The target is a MoaF-like domain-containing protein from Flammeovirgaceae: MNKKDLAGKTLVYAYDNGESYQLDFEEKLVKWTCIAGSAKGYSGTEIYDFAEVAPDILFVSWLEKSREVVSAVFNLNTMKVFCSYVYEMEKHQWEGKIISFSGR

The starting binder is a nanobody (VHH) of 122 residues: QVQLQESGGGLVQAGGSLRLSCAASGNISSAYIMGWYRQAPGKERELVAGILRGVTTNYADSVKGRFTISRDNAKNTVYLQMNSLKPEDTAVYYCAVMYLYYGSSSGVYAYWGQGTQVTVSS

The two are predicted to dock like this:
Amino acid sequence: MNKKDLAGKTLVYAYDNGESYQLDFEEKLVKWTCIAGSAKGYSGTEIYDFAEVAPDILFVSWLEKSREVVSAVFNLNTMKVFCSYVYEMEKHQWEGKIISFSGR
Amino acid sequence: QVQLQESGGGLVQAGGSLRLSCAASGNISSAYIMGWYRQAPGKERELVAGILRGVTTNYADSVKGRFTISRDNAKNTVYLQMNSLKPEDTAVYYCAVMYLYYGSSSGVYAYWGQGTQVTVSS
Repeated sequence: MNKKDLAGKTLVYAYDNGESYQLDFEEKLVKWTCIAGSAKGYSGTEIYDFAEVAPDILFVSWLEKSREVVSAVFNLNTMKVFCSYVYEMEKHQWEGKIISFSGR
Repeated sequence: QVQLQESGGGLVQAGGSLRLSCAASGNISSAYIMGWYRQAPGKERELVAGILRGVTTNYADSVKGRFTISRDNAKNTVYLQMNSLKPEDTAVYYCAVMYLYYGSSSGVYAYWGQGTQVTVSS
């Protein structure tokens, strides 16, 4: 799987802290939207990098406009997500569950 | 501990403008969310405008194009410029800053101001 294969797909997931996200993939850009939690209604569009690091294990990363790198691993075999990012010199690591991964 | 003090509310005619200020007692540049919320009588508190991780803004649909959130980190202050005010904008406006909670359980916690009344007469 490569970025052309991701184009048109949507990924929905929820972190244990109550924040839930939707990613809408294009070939070069990903739109993220917070659909539940404290950040509900916030969204952005970023240039992303992608690798399928093992069968059905997706590694997605992007640079936010705040200059923080967001890195996420989506394991479609276990339906788990793990995310790491740095904000204001503090590392944040979240985990949660994949709700759906679907395409047009 | 952060204490928040809102100012700039009051009575204004429809079509008028107000600028709300939220002064923080300390540095809030690292807040997960900085935002303005409002509560009208008999309604739930709703987001008006917010800044996520210092840069990403969100506005309620009802205020898009009329309200602008901004911040001045040197002054530890968050602003809400409210233009083209309507009677439907009448509410108590609250400033909030929210932080990520860490430890054995993750979450978000918030500091709230006391609120400032905005009344828009027709």

The site spans several target strands and their loops, mixing aromatic residues (W32, Y42, Y85, Y87, W94) with glutamates. At the start, the binder's CDR1 touches target Y87, W94 and the S38–A39 loop. CDR2 covers target W32 and Y42 and pairs its R53 with target E64, while CDR3 rests on target H92 and W94.

All structures here are models, so every effect on binding is a prediction, not a measurement. Numbering runs sequentially along each chain, without an antibody scheme. Mutations are always in the binder, and each mutant is compared with the template, the best design so far.

S30→W + R53→S + Y102→T, one mutation in each CDR, underperforms in silico. The model cannot place this mutant reliably. In the template, binder S30 touches target E88, Y102 touches target H92, and R53 lies on target Y87 while pairing with E64. Serine cannot make that salt bridge, a plausible cost, but the three effects cannot be separated.

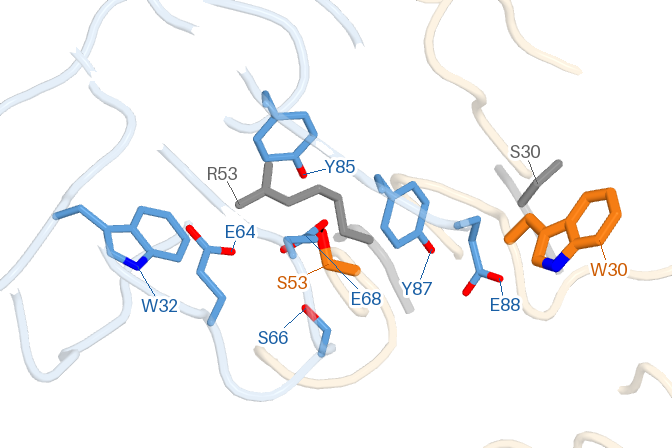
R53→S and S30→W near target E64, Y87 and E88, with old side chains gray, new ones orange and target residues blue. Throughout, dashed lines are the polar contacts of just the one model drawn; some don't hold up in repeat predictions, and the text doesn't count them.

Y101→G, in CDR3, is predicted to strengthen binding. The tyrosine has no consistent partner, and the glycine only grazes target H92. The gains appear nearby: binder L100 reaches target Y85, and binder S104 meets target W94 and E95. Glycine's flexibility probably lets the loop settle against the surface. This mutant becomes the template.

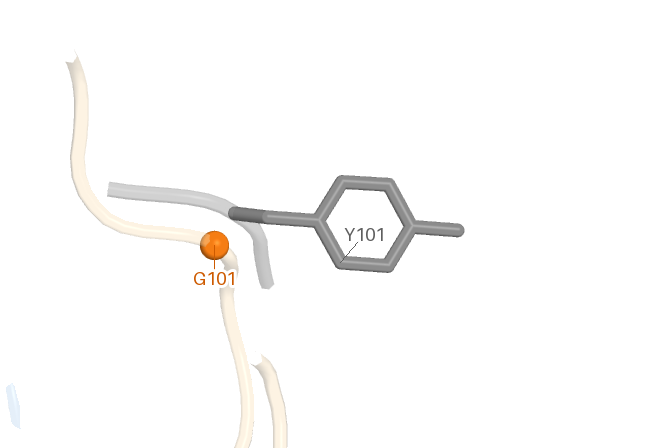
Y101→G, with no target residue near enough to draw.

With S105→N + S106→H + G107→S in CDR3, predicted binding is weaker. All three original residues skim target N17. The new N105 lies against target D16 and hydrogen-bonds to the E95 backbone, while the other two stay peripheral. However, binder Y32 and S104 both leave target W94, and binder S29 loses its backbone hydrogen bond to target Y87. The local gain apparently does not repay those losses.

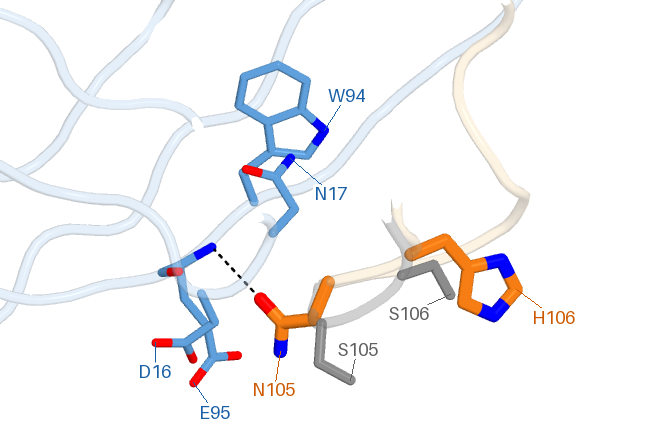
S105→N and S106→H beside target D16, N17, W94 and E95.

S106→R alone is predicted to be deleterious. The serine only brushes target N17, yet with arginine no dependable binding pose emerges. A positive charge might seem suited to the neighborhood of target D16, and the contacts do not explain the result.

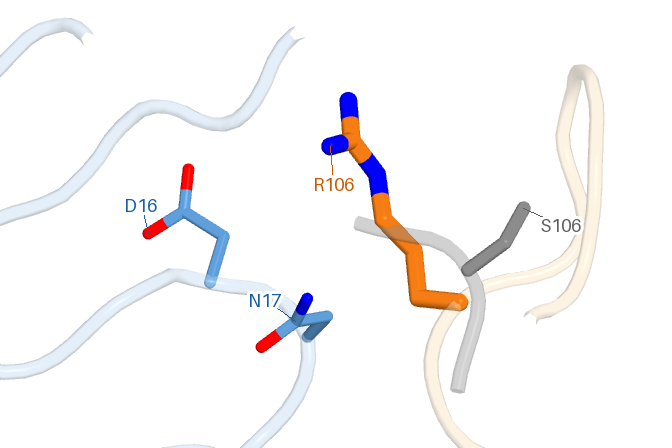
S106→R near target D16 and N17.

Y102→K, also in CDR3, outperforms the template in silico and is carried forward. The tyrosine has only glancing contact with target E90 and H92, and the lysine finds no stable partner. Some contacts even disappear, including a hydrogen bond from binder Y32 to target Y21. General attraction to this acidic surface may help, but no new contact accounts for the gain.

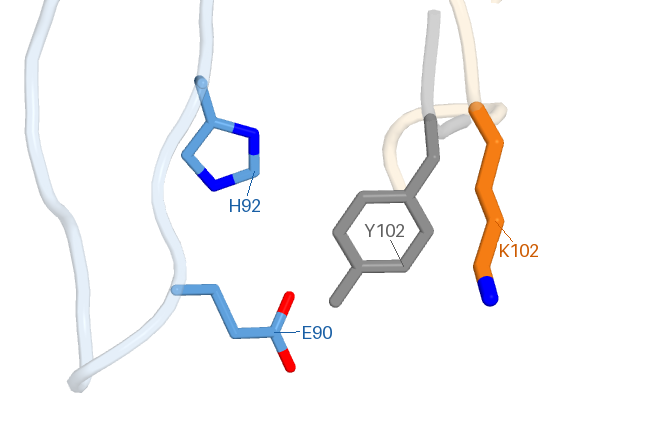
Y102→K near target E90 and H92.

L100→Y is predicted to be neutral, so leucine stays. The tyrosine preserves this CDR3 position's packing on target H92 and W94, extends it to Y87 and hydrogen-bonds to E68. In exchange, binder S29 and G54 lose their backbone hydrogen bonds to target Y87, and binder Y32 leaves target W94. Gains and losses seem to cancel.

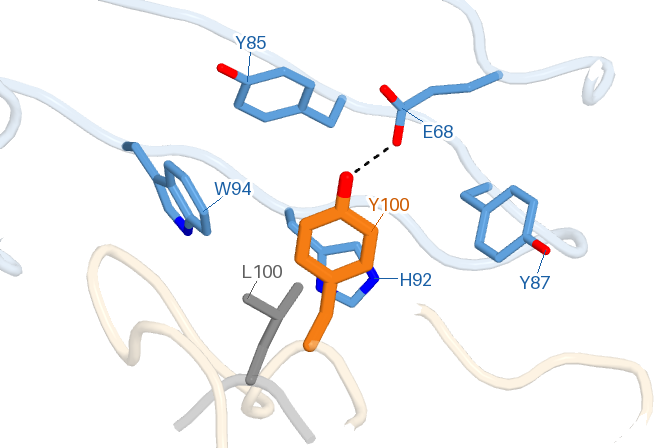
L100→Y among target E68, Y85, Y87, H92 and W94.

S29→K + S30→L + L52→V is far inferior by the score, and its placement on the target is uncertain. In CDR1 of the template, the S29 backbone bonds to target Y87 and S30 touches target E88. In CDR2, L52 fits against target W32, A39 and Y42. A shorter valine may underfill that hydrophobic patch, though either CDR1 mutation could also be responsible.

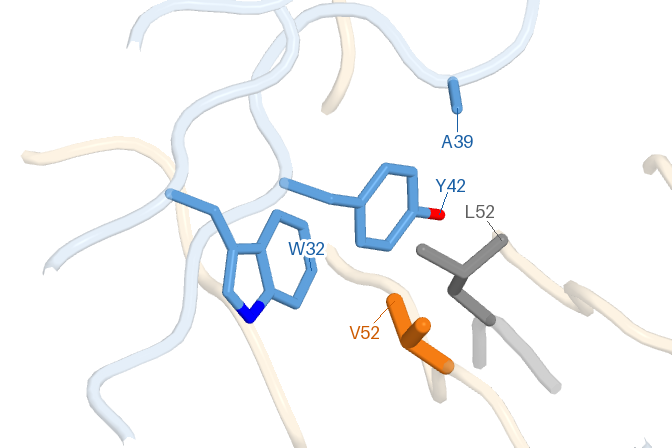
L52→V against target W32, A39 and Y42.

Y32→E, in CDR1, is predicted to weaken binding greatly. The tyrosine lies against target E19, A39 and W94, whereas the mutant has no well-defined pose. In this template, glutamate presumably gives up useful ring packing and brings a negative charge close to target E19.

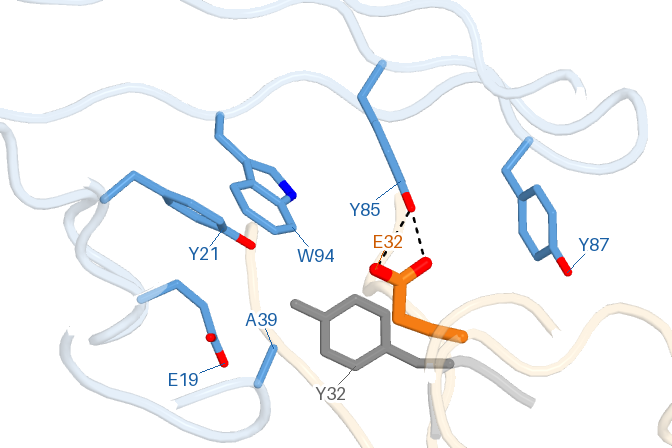
Y32→E amid target E19, Y21, A39, Y85, Y87 and W94.

For T56→Y in CDR2, predicted binding is stronger. Threonine reaches only target W32. Tyrosine keeps that contact, spreads over target G44, E64 and K65, and hydrogen-bonds to E46 and the K65 backbone. A broad ring with a polar tip appears well matched to this aromatic patch with a charged rim. Y56 joins the template.

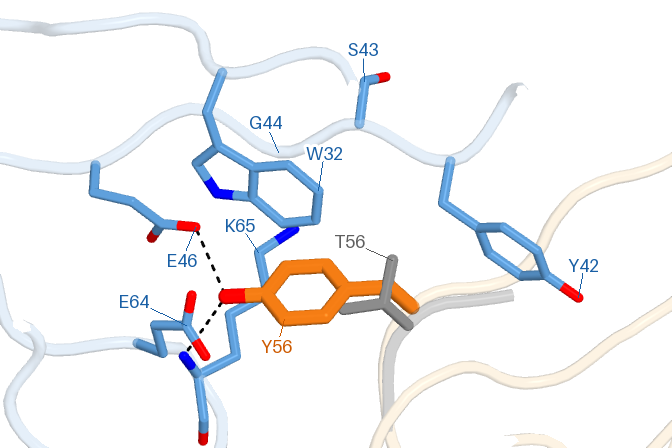
T56→Y with target W32, G44, E46, E64 and K65.

The CDR3 mutant L100→G + G107→N + V108→I is superior by the score and becomes the template. Position 100 gives up its packing on target H92 and W94, N107 has no lasting contact, and I108 touches target S38 as valine did. The binder also shifts. Its Y32 now packs against and hydrogen-bonds to target S38, and its R53 meets target S66, while its I33 leaves target S38 and A39. The benefit may come from this repositioning more than from any one side chain.

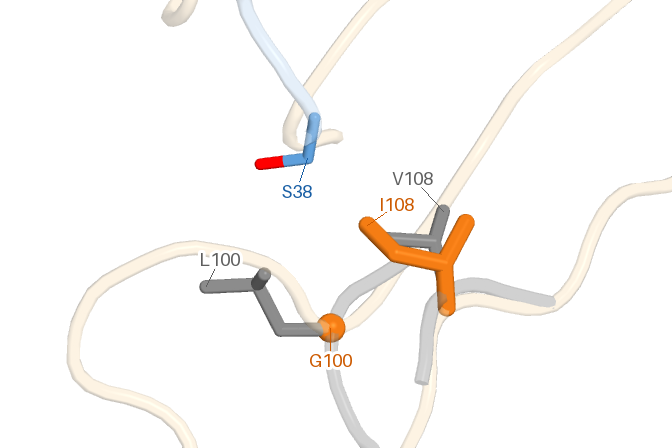
L100→G and V108→I with target S38, the old binder laid onto the new pose.

G100→Y underperforms in silico. Where glycine has no steady partner, the ring packs on target Y87 and W94, and the binder moves again. Binder R53 regains its salt bridge to target E64 but leaves S66, while binder Y32 loses packing on target S38 and binder I33 on target Y42. Filling this space seems to cost CDR1 its fit in the present template.

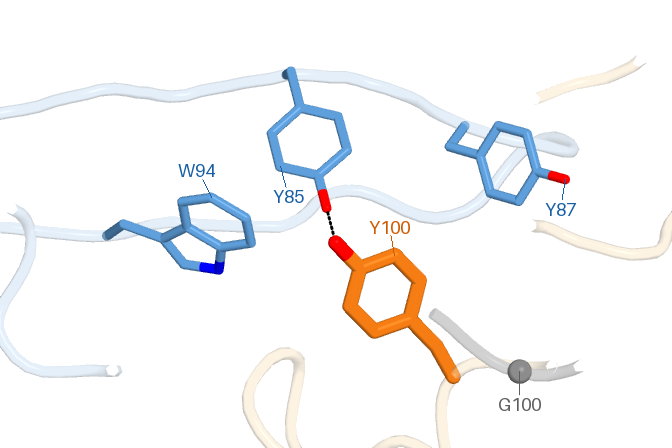
G100→Y beside target Y85, Y87 and W94.

N107→G leaves predicted binding essentially unchanged, and asparagine is retained. Neither residue holds on to the target. This reversion suggests that N107 contributes little to the gain from the triple mutant that introduced it.

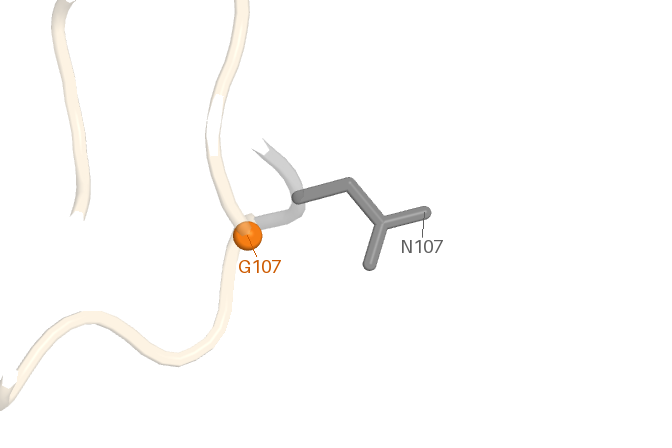
N107→G, with no target residue within drawing range.

Y32→E + G100→Y + S106→L is predicted to be beneficial, and all three mutations are kept. The pose shifts, and position 32 trades target S38 for packing on Y85 and Y87, with a hydrogen bond to Y85. Binder Y100 lies on target W94 and E19 and hydrogen-bonds to E19. Binder L106 rests on target D16 and N17, where serine had no firm contact. Binder I33 returns to target S38 and A39, and R53 again pairs with target E64.

Y32→E and G100→Y each underperform alone in earlier templates, so context matters. Y100 now occupies the E19–W94 surface that binder Y32 once touched, suggesting that one tyrosine suits this region better than two. The share due to L106 is not isolated.

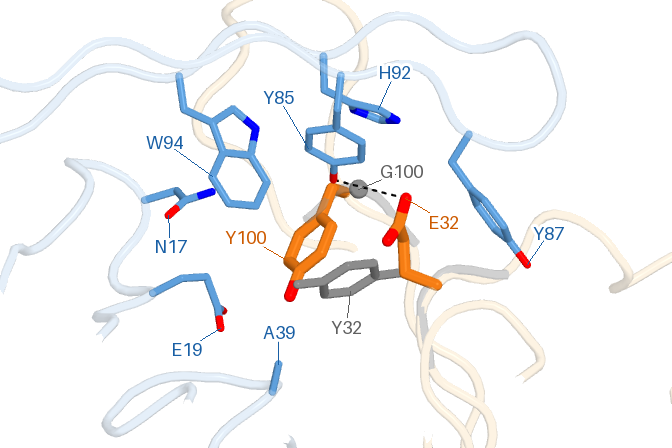
Y32→E and G100→Y among target E19, Y85, Y87 and W94, the old binder laid onto the new pose.

E32→R makes predicted binding much weaker. The arginine forms a salt bridge with target E19 and a hydrogen bond to S38, but abandons the glutamate's contacts with target Y85 and Y87. Those tyrosines appear to be the more valuable partners in this pose, and a new salt bridge does not guarantee a better design.

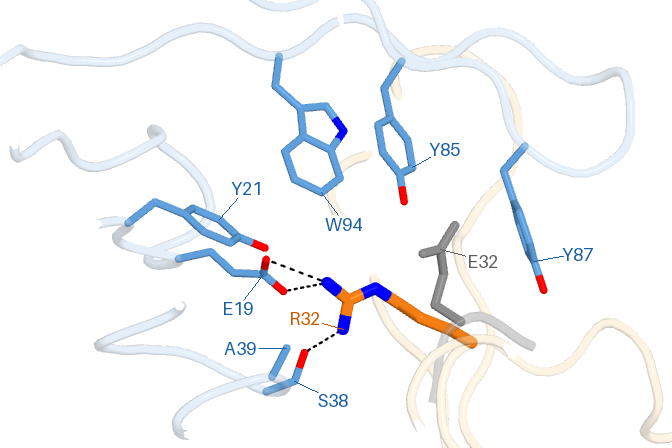
E32→R among target E19, S38, Y85 and Y87.

S30→K + E32→M + I51→K underperforms by a wide margin in silico. K30 stays on target E88 and adds a salt bridge to E90, while K51 in CDR2 only grazes target Y42, as isoleucine does. M32 loses the hydrogen bond to target Y85 and hardly meets Y87. Meanwhile, binder Y100 slides from target E19 toward Y87 and H92, K102 leaves target E90, and G103 loses its backbone bond to target K91. Removing E32 is a likely contributor, given the arginine result, but the lysines may also matter.

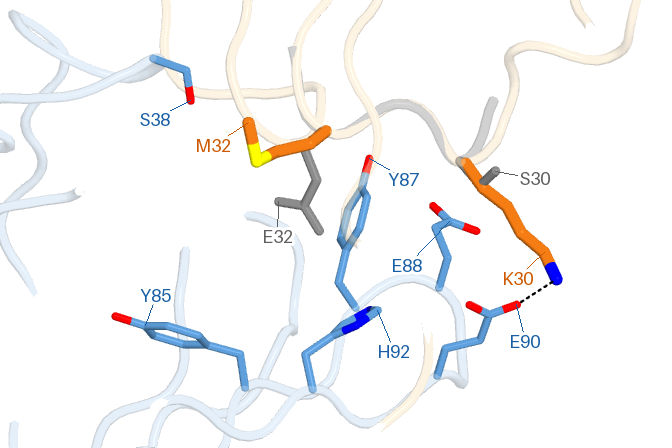
E32→M and S30→K near target Y85, Y87, E88 and E90.

Y100→H is predicted to be strongly deleterious. The smaller ring gives up tyrosine's packing on target E19 and W94 and its hydrogen bond to E19, merely brushing S38. Binder E32, although unchanged, also loses target Y85 and Y87. This supports the inference that E32 needs Y100 to hold it in place.

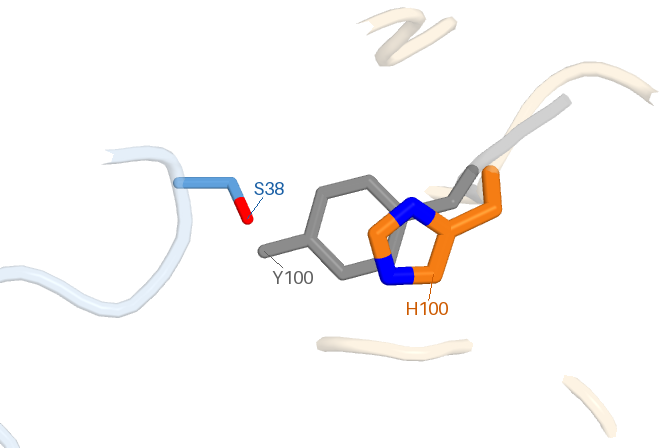
Y100→H with target S38, the old binder laid onto the new pose.

The best design overall carries Y32→E + T56→Y + L100→Y + Y101→G + Y102→K + S106→L + G107→N + V108→I. It has a confidently modeled interface and far outperforms the starting nanobody in silico: QVQLQESGGGLVQAGGSLRLSCAASGNISSAEIMGWYRQAPGKERELVAGILRGVYTNYADSVKGRFTISRDNAKNTVYLQMNSLKPEDTAVYYCAVMYYGKGSSLNIYAYWGQGTQVTVSS

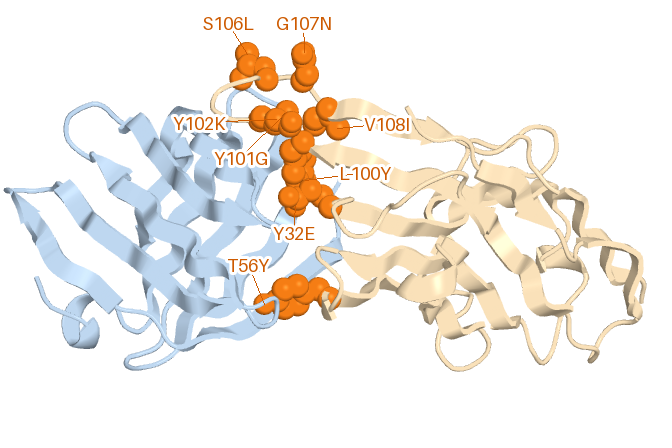
The final complex, with the target pale blue, the binder pale orange and side chains that differ from the start as orange spheres.

The predictions favor a binder that covers the target's aromatic residues while hydrogen-bonding to the polar groups around them. In CDR2, that means tyrosine at 56, spanning target W32, E46 and K65. Beside it, the best design retains hydrophobic L52 on target W32 and Y42, and positive R53 paired with target E64 and E68, although neither is tested alone. Between CDR1 and CDR3, the preference is for a pair: binder E32 on target Y85 and Y87, and binder Y100 on target E19 and W94.

Further along CDR3, the models favor glycine at 101 and lysine at 102. In the final pose, the backbone of binder G101 and G103 bonds to the target's K91–Q93 strand, and binder K102 forms a salt bridge with target E90. Leucine at 106 fits against target D16 and N17, while 107 accepts glycine or asparagine.

The predictions argue against installing E32 or Y100 in isolation, replacing either once they are paired, and placing arginine at 32 or 106. On this acidic surface, added positive charge helps only selectively, and a new contact is best judged together with the contacts it displaces.